# Designing an antibody Fv against a Caudoviricetes recombination protein

The target is a protein annotated as Recombination, from unclassified Caudoviricetes, or possibly one domain of it.

Target sequence: MKADDPRRYPTYDDATLKRVIDELNGRIVQLQKAKQRAKLPQMQSELHAMRMEYKRREGAAKRAKYNGQHTTNPNEAG

Starting Fv, numbered sequentially along each chain: VH: DVQLQESGPSLVKPSQTLSLTCSVTGDSITSDQWSWIRKFPGNRLEYMGFVSSSGKTYYNPSLKSRISITRDTSKNQYYLDLNSVTTEDTATYYCANTNLGYWGQGTLVTVSA VL: DIVLTQSPATLSVTPGNSVSLSCRASQSVSFFLHWYQQKSHESPRLLIKYDSTRESGIPSRFSGSGSGTDFTLSINSVETEDFGMYFCQQLYEAPYTFGGGTKLEIK

Modelled complex:
């Protein structure tokens, strides 16, 4: 069985996920300026994972909006 | 400033439903997710659940059959219902947004015959 | 559930000395770990968010470090207003569990 695209952070809503992404990015910049490099690989890897999950959610929301706009009107269909 | 305020009864009888209200000012409850947390005698904290910005809910599995979290966006309030309470549910209940670090003052609810 | 184990349960310190409080997770929580202070009859106060980011208004004597499963809250030169309970909370995976706390008390 091919490894599925596992959902990351299943209990973060979209607003929370975006806020955490923004805070993580700010923290990474601070560590880079302070030349404190020990945590950077892990934090950058996590930032990447969070951004990919956020993009996945944006794609799902766009598909849901598209499908809702193209749902046949029950009166018109009938 | 964001402020959270719990309200509701301080005494509930066993087998009844514990119902609490959190009133939020300074932010819209539709802009984030909002939690209920309780603190038992002896300083143990338990995360109970949340209502998301879109109105979806999460419930701690330890409470899933008894807990309900709802909201009224026009009042900027969200609610806790805990069914079939026992004396083990005696605790201080907090509403909170833990991602932002905002907590209400807490309300002690005693479950006693 | 992710279990957070805080140690020591009680830490006695003379004001002016420095202390470290430990929080260990039963599995990795990456850097999704908050530290709170709670004094008697008060709500928890967020000190450190996401492992090491100090909340606005928190004195610089508080700092957080660690990652994954091992986290430390450090208080340099403890002041008398620092006495009380300290809790960690993971925000990696719901339920967003708390540690059992460390009581910081005057020696």
């Amino acid at each position: 069985m091919k490894a599925d695209d596992p959902r990351r952070y299943p209990t973060y809503d979209d607003a929370t996920l975006k806020r955490v992404i923004d805070e993580l990015n700010g923290r990474i910049v601070q560590l880079q300026k302070a030349k404190q490099r020990a945590k950077l690989p892990q934090m950058q890897s996590e930032l990447h994972a969070m951004r990919m999950e956020y993009k996945r959610r944006e794609g799902a929301a766009k598909r849901a909006k598209y499908n809702g706009q193209h749902t046949t009107n029950p009166n018109e269909a009938g | 400033d964001v402020q959270l305020q719990e309200s509701g009864p301080s005494l509930v009888k066993p087998s009844q439903t514990l119902s609490l209200t959190c009133s939020v000012t300074g932010d819209s409850i539709t802009s984030d997710q909002w939690s209920w947390i309780r603190k038992f005698p002896g300083n143990r904290l338990e995360y109970m659940g949340f209502v998301s910005s879109s109105g979806k809910t999460y419930y701690n599995p330890s409470l899933k059959s008894r807990i309900s979290i709802t909201r009224d966006t026009s009042k900027n309030q969200y609610y806790l219902d805990l069914n079939s309470v026992t004396t083990e549910d005696t605790a201080t209940y907090y509403c909170a947004n833990t991602n932002l670090g905002y907590w209400g003052q807490g309300t002690l609810v005693t479950v006693s015959a | 559930d992710i279990v957070l184990t805080q140690s020591p349960a009680t830490l006695s310190v003379t004001p002016g000395n420095s202390v470290s409080l430990s929080c260990r997770a039963s599995q990795s929580v990456s850097f999704f770990l908050h530290w709170y202070q709670q004094k008697s009859h008060e709500s928890p106060r967020l000190l450190i968010k996401y492992d090491s980011t100090r909340e606005s208004g928190i004195p610089s004597r508080f700092s957080g470090s660690g990652s994954g499963t091992d986290f430390t809250l450090s208080i340099n030169s403890v002041e008398t207003e620092d006495f009380g309970m300290y809790f960690c909370q993971q925000l990696y995976e719901a339920p967003y569990t708390f540690g059992g706390g460390t009581k910081l008390e005057i020696k």

All structures and outcomes here are computed, with designs judged by interface scores rather than by experiment.

1. With H:N99L, H:L100Y and L:T53F (H: and L: mark the heavy and light chains; target residues have no prefix), the design scores far above the start, which the model cannot dock reliably. In the CDR-H3 loop, H:L99 meets V20 and H:Y100 lies against R19. In CDR-L2, L:F53 rests on R27, L31 and M43, a largely greasy surface that plausibly suits a ring. All three replacements carry forward.

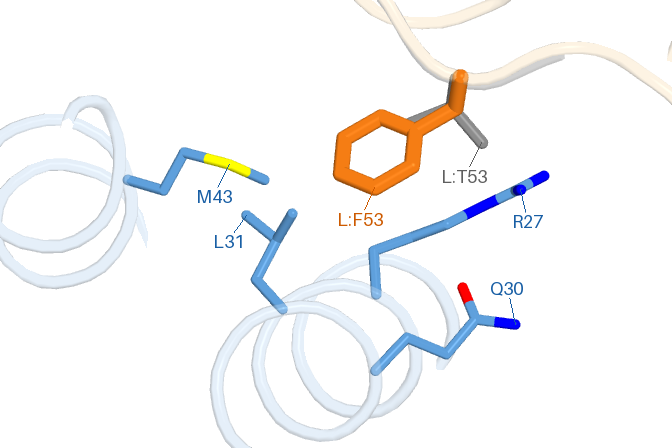
L:T53F near R27, L31 and M43, with the old binder laid onto the new pose, the old side chain gray, the new orange and target residues blue. These views use one predicted model apiece and draw its polar contacts as dashes; only those that persist from model to model count as bonds in the text.

2. H:D32H, H:Y100R and L:Y50L give a variant far inferior by the score. Histidine in CDR-H1 loses the aspartate's salt bridge to R19 and hydrogen bond to T16, while H:R100 brings positive charge up to R19, probably repelling it. L:L50 gives up the tyrosine's hold on E23 and L24.

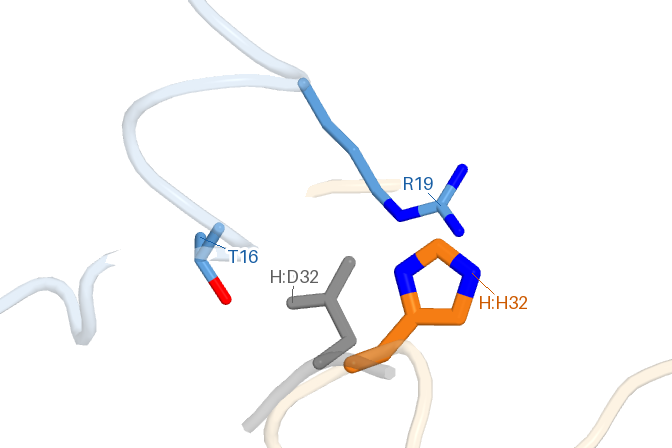
H:D32H beside T16 and R19.

3. After H:K56R and L:F53T, binding is far less likely by the model, which finds no dependable pose. H:K56 had bonded to the E76 backbone. Threonine is probably too small to cover R27, L31 and M43 as the ring did.

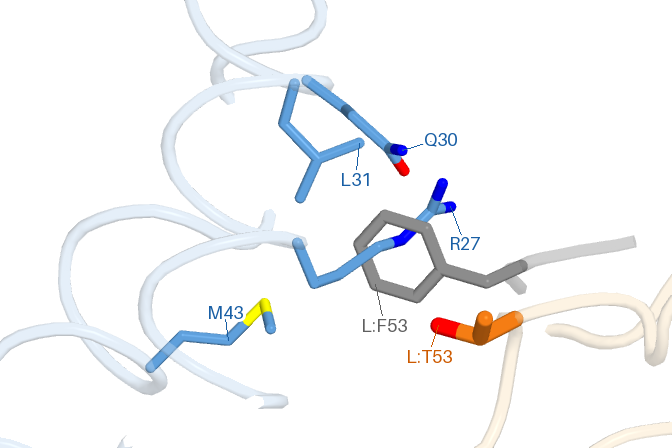
L:F53T with R27, Q30, L31 and M43.

4. The pair L:D51E and L:Y92L scores above the best design so far and is kept. L:E51 preserves the salt bridge to K39. In CDR-L3, leucine trades a hydrogen bond to R8 for nonpolar contact with R7 and Y9. Nearby, L:A94 and L:Y96 gain hydrogen bonds to T11, and L:F32 reaches M50. These gains seem to outweigh lost heavy-chain bonds to T16 and R19.

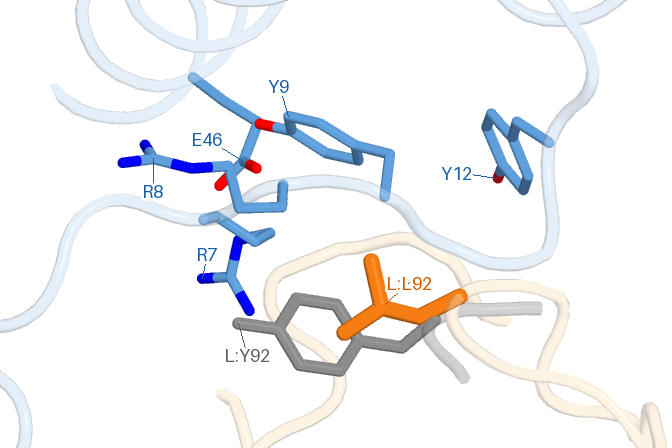
L:Y92L among R7, R8 and Y9.

5. Combining H:L99Y, L:F31W and L:L91F proves far inferior by the score. H:Y99 adds contact with R19, V20 and E23, L:F91 adds contact with Y12 and T16, and L:W31 keeps the same neighbors. Although H:S52 loses its hydrogen bond to D13, the contacts do not readily explain so large a drop.

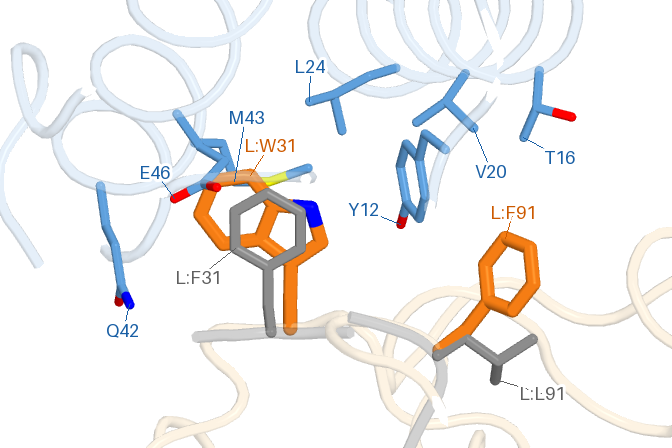
L:F31W and L:L91F with Y12, T16, L24, M43 and E46.

6. H:Y100L, L:F53T and L:E93S together score far below the best design so far. Leucine still touches R19 but cannot hydrogen-bond to it, and position L:93 has little contact to lose. L:T53 bonds to R27 but leaves L31 and M43, while L:E55 loses its R27 salt bridge. A polar bond appears to be a poor substitute for the ring's coverage.

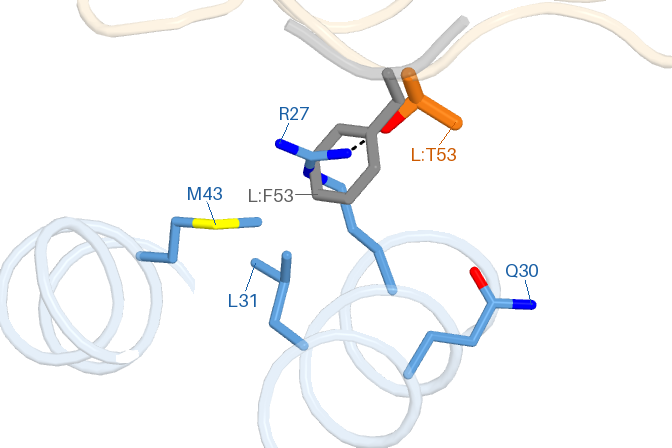
L:F53T next to R27, L31 and M43.

7. The model rates a variant with H:S31L, H:S54F and L:E55D less likely to bind. H:L31 merely retains a backbone bond to R19, and H:F54 only grazes D13 through A15. L:D55 loses the salt bridge to R27, presumably because aspartate is shorter. The hydrogen bond from L:Y50 to E23 also goes.

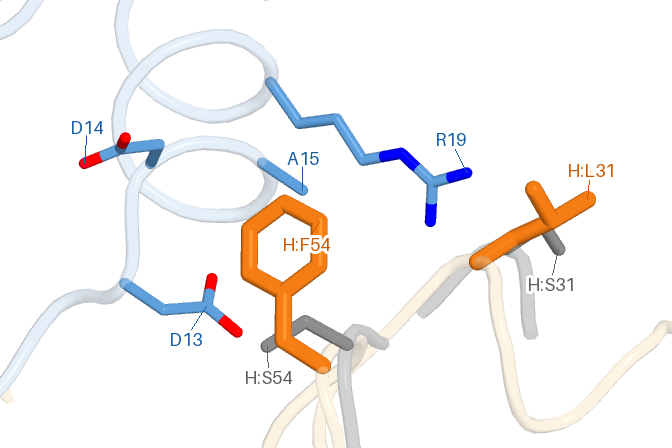
H:S31L and H:S54F near D13, A15 and R19.

8. With L:S30Y and L:K49L, the design is far inferior by the score and no longer docks convincingly. The small CDR-L1 serine had hydrogen-bonded to E46. The framework lysine had paired with E23, which leucine cannot do. Either loss could be responsible.

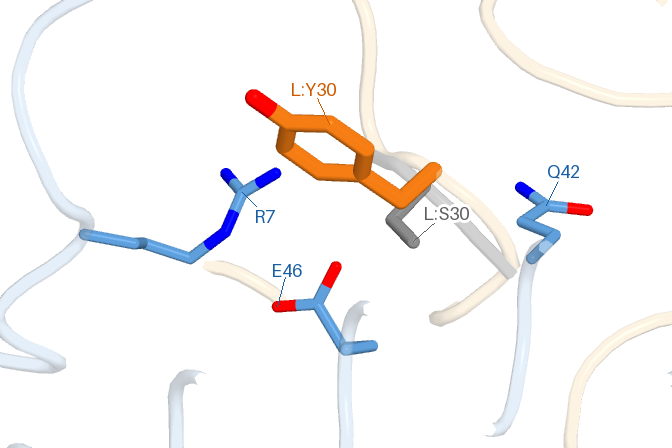
L:S30Y near R7, Q42 and E46, with the variant laid onto the earlier design's pose.

9. H:D32E, H:S52K and L:L92D leave the design far less likely to bind, by the model. H:E32 keeps the R19 salt bridge, but H:K52 loses the serine's hydrogen bond to D13. L:D92 abandons R7 and Y9 to pair with K2 and R8, and sits close to the similarly charged E46. The pose shifts and the L:A94 and L:Y96 bonds to the T11 region break, perhaps costing more than the new salt bridges repay.

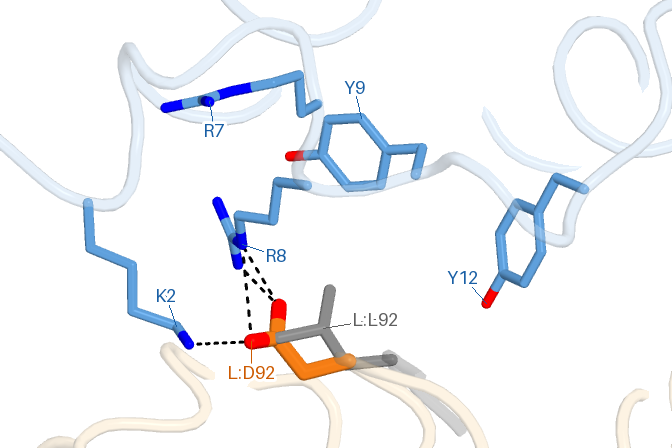
L:L92D with K2, R7, R8 and Y9.

10. A design carrying H:S53Y, L:F31I and L:F53T scores far below the best design so far, and its placement becomes uncertain. The replacements remove a serine bonded to D13 and both rings touching M43. L:F53T again accompanies a large drop, though it is never tested alone.

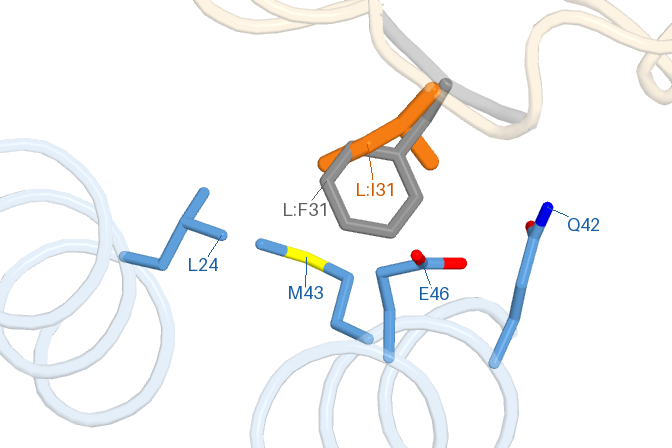
L:F31I near L24, Q42, M43 and E46, with the variant laid onto the earlier design's pose.

11. H:D32G, L:F31L and L:E93D yield a design superior by the score, and all three carry forward. Glycine gives up the R19 salt bridge, but neighboring H:Q33 now bonds to the backbone of T11 and D13 and rests on Y12. Removing the side chain may let the loop settle closer. L:L31 keeps the hydrophobic partners L24 and M43 while releasing polar Q42 and E46. L:D93, like the glutamate, only skims P10 and T11.

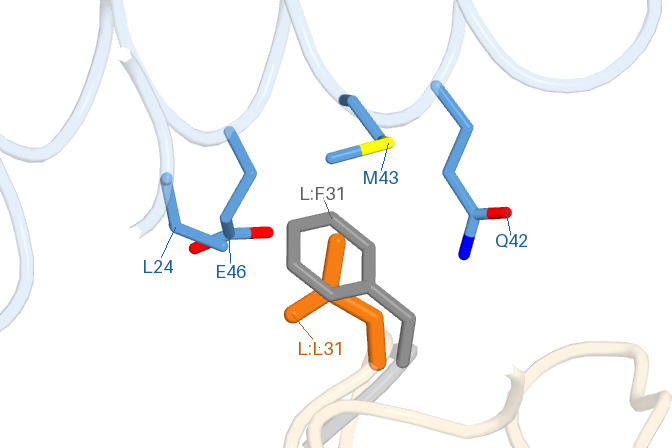
L:F31L with L24, Q42, M43 and E46.

12. By the model, H:G32L, L:Y50K and L:S52L make binding far less likely. H:L32 reaches R19, but H:Q33 loses Y12 and D13. Lysine might seem a natural partner for E23, yet L:K50 only brushes V20, whereas tyrosine covered V20, E23 and L24. A new backbone bond from L:L52 to K39 apparently cannot compensate.

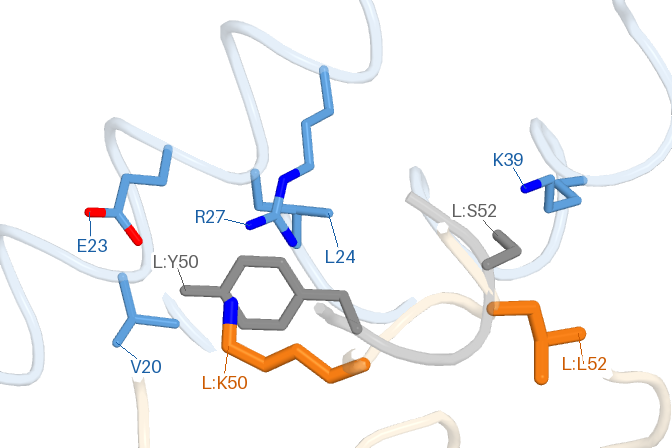
L:Y50K and L:S52L with V20, E23, L24 and K39.

13. The set H:F50G, H:S53R and L:Y50V is far inferior by the score. H:F50 had only a faint contact with T11. H:R53 keeps the backbone bond to D13 but loses the side-chain one, and forms no salt bridge. L:V50 falls out of steady contact, again suggesting that this site needs tyrosine's broad ring and hydroxyl. H:Q33 also lets go of Y12 and D13.

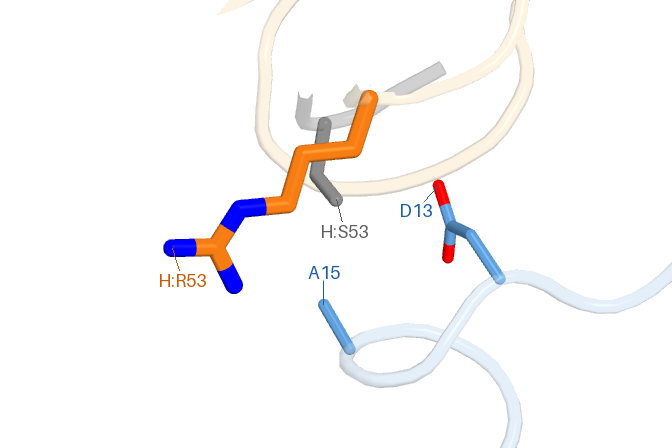
H:S53R beside D13 and A15.

14. With H:G32P, H:Y100M and L:S52P, the variant scores below the best design so far. The prolines add contacts, H:P32 with T16 and R19 and L:P52 with K39, and methionine still lies against R19. However, L:L31 slips off L24 and L:Y50 loses its E23 hydrogen bond, possibly because proline constrains the loops.

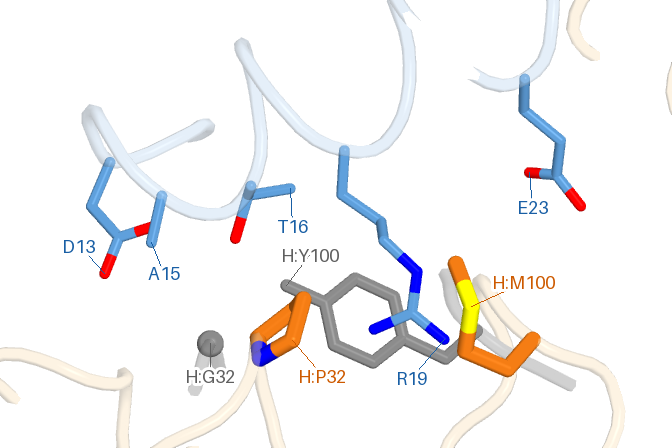
H:G32P and H:Y100M near T16, R19 and E23.

15. H:S52V, H:Y100G and H:Y102N make the design less likely to bind, by the model. Valine still meets D13, but H:G100 has no side chain to lay against R19, and H:N102 loses a marginal contact there. H:Q33 also loses its hold on T11 through D13, which may contribute.

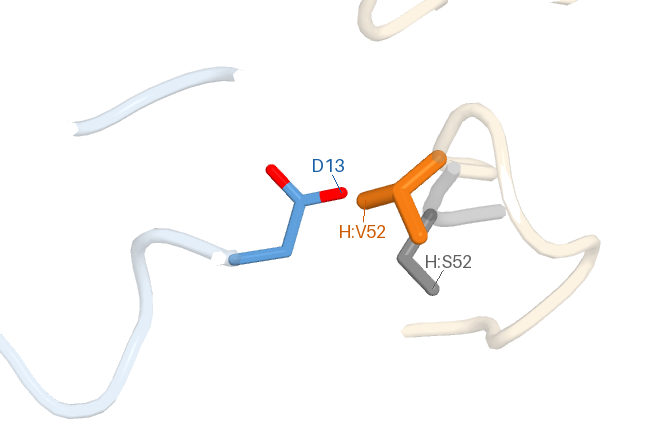
H:S52V beside D13.

The best design overall comes from round 11. It scores far above the start and has a confidently predicted interface, carrying H:D32G, H:N99L, H:L100Y, L:F31L, L:D51E, L:T53F, L:Y92L and L:E93D.

Final sequence: VH: DVQLQESGPSLVKPSQTLSLTCSVTGDSITSGQWSWIRKFPGNRLEYMGFVSSSGKTYYNPSLKSRISITRDTSKNQYYLDLNSVTTEDTATYYCANTLYGYWGQGTLVTVSA VL: DIVLTQSPATLSVTPGNSVSLSCRASQSVSLFLHWYQQKSHESPRLLIKYESFRESGIPSRFSGSGSGTDFTLSINSVETEDFGMYFCQQLLDAPYTFGGGTKLEIK

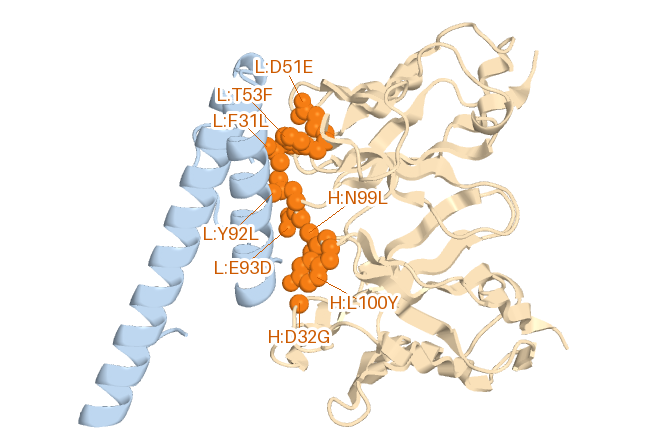
The whole final complex, with the target pale blue, the binder pale orange and side chains that differ from the start as orange spheres.

The predictions favor hydrophobic cover for the target's helices, though no replacement was tested alone. That means phenylalanine at L:53 over R27, L31 and M43, leucine at L:31 against L24 and M43, and L:F32 reaching M50. Tyrosine suits L:50, where it covers V20 and L24 and bonds to E23, and H:100, against R19. Polar partners complete this face: L:K49 for E23, L:E55 for R27 and L:S30 for E46.

Along the target's R7 to D13 loop, the model favors hydrogen bonds from H:Q33, H:S53, L:L91, L:A94 and L:Y96, many involving backbone atoms. Glycine fits beside them at H:32, with leucine at L:92 against R7 and Y9 and at H:99 against Y12 and T16.

The predictions argue against shrinking the rings at L:50 and L:53, putting positive charge beside R19, shortening L:E55, or enlarging the serines near D13 and E46. Extra contacts and salt bridges alone do not reliably raise the score, especially when existing hydrogen bonds are lost along the way.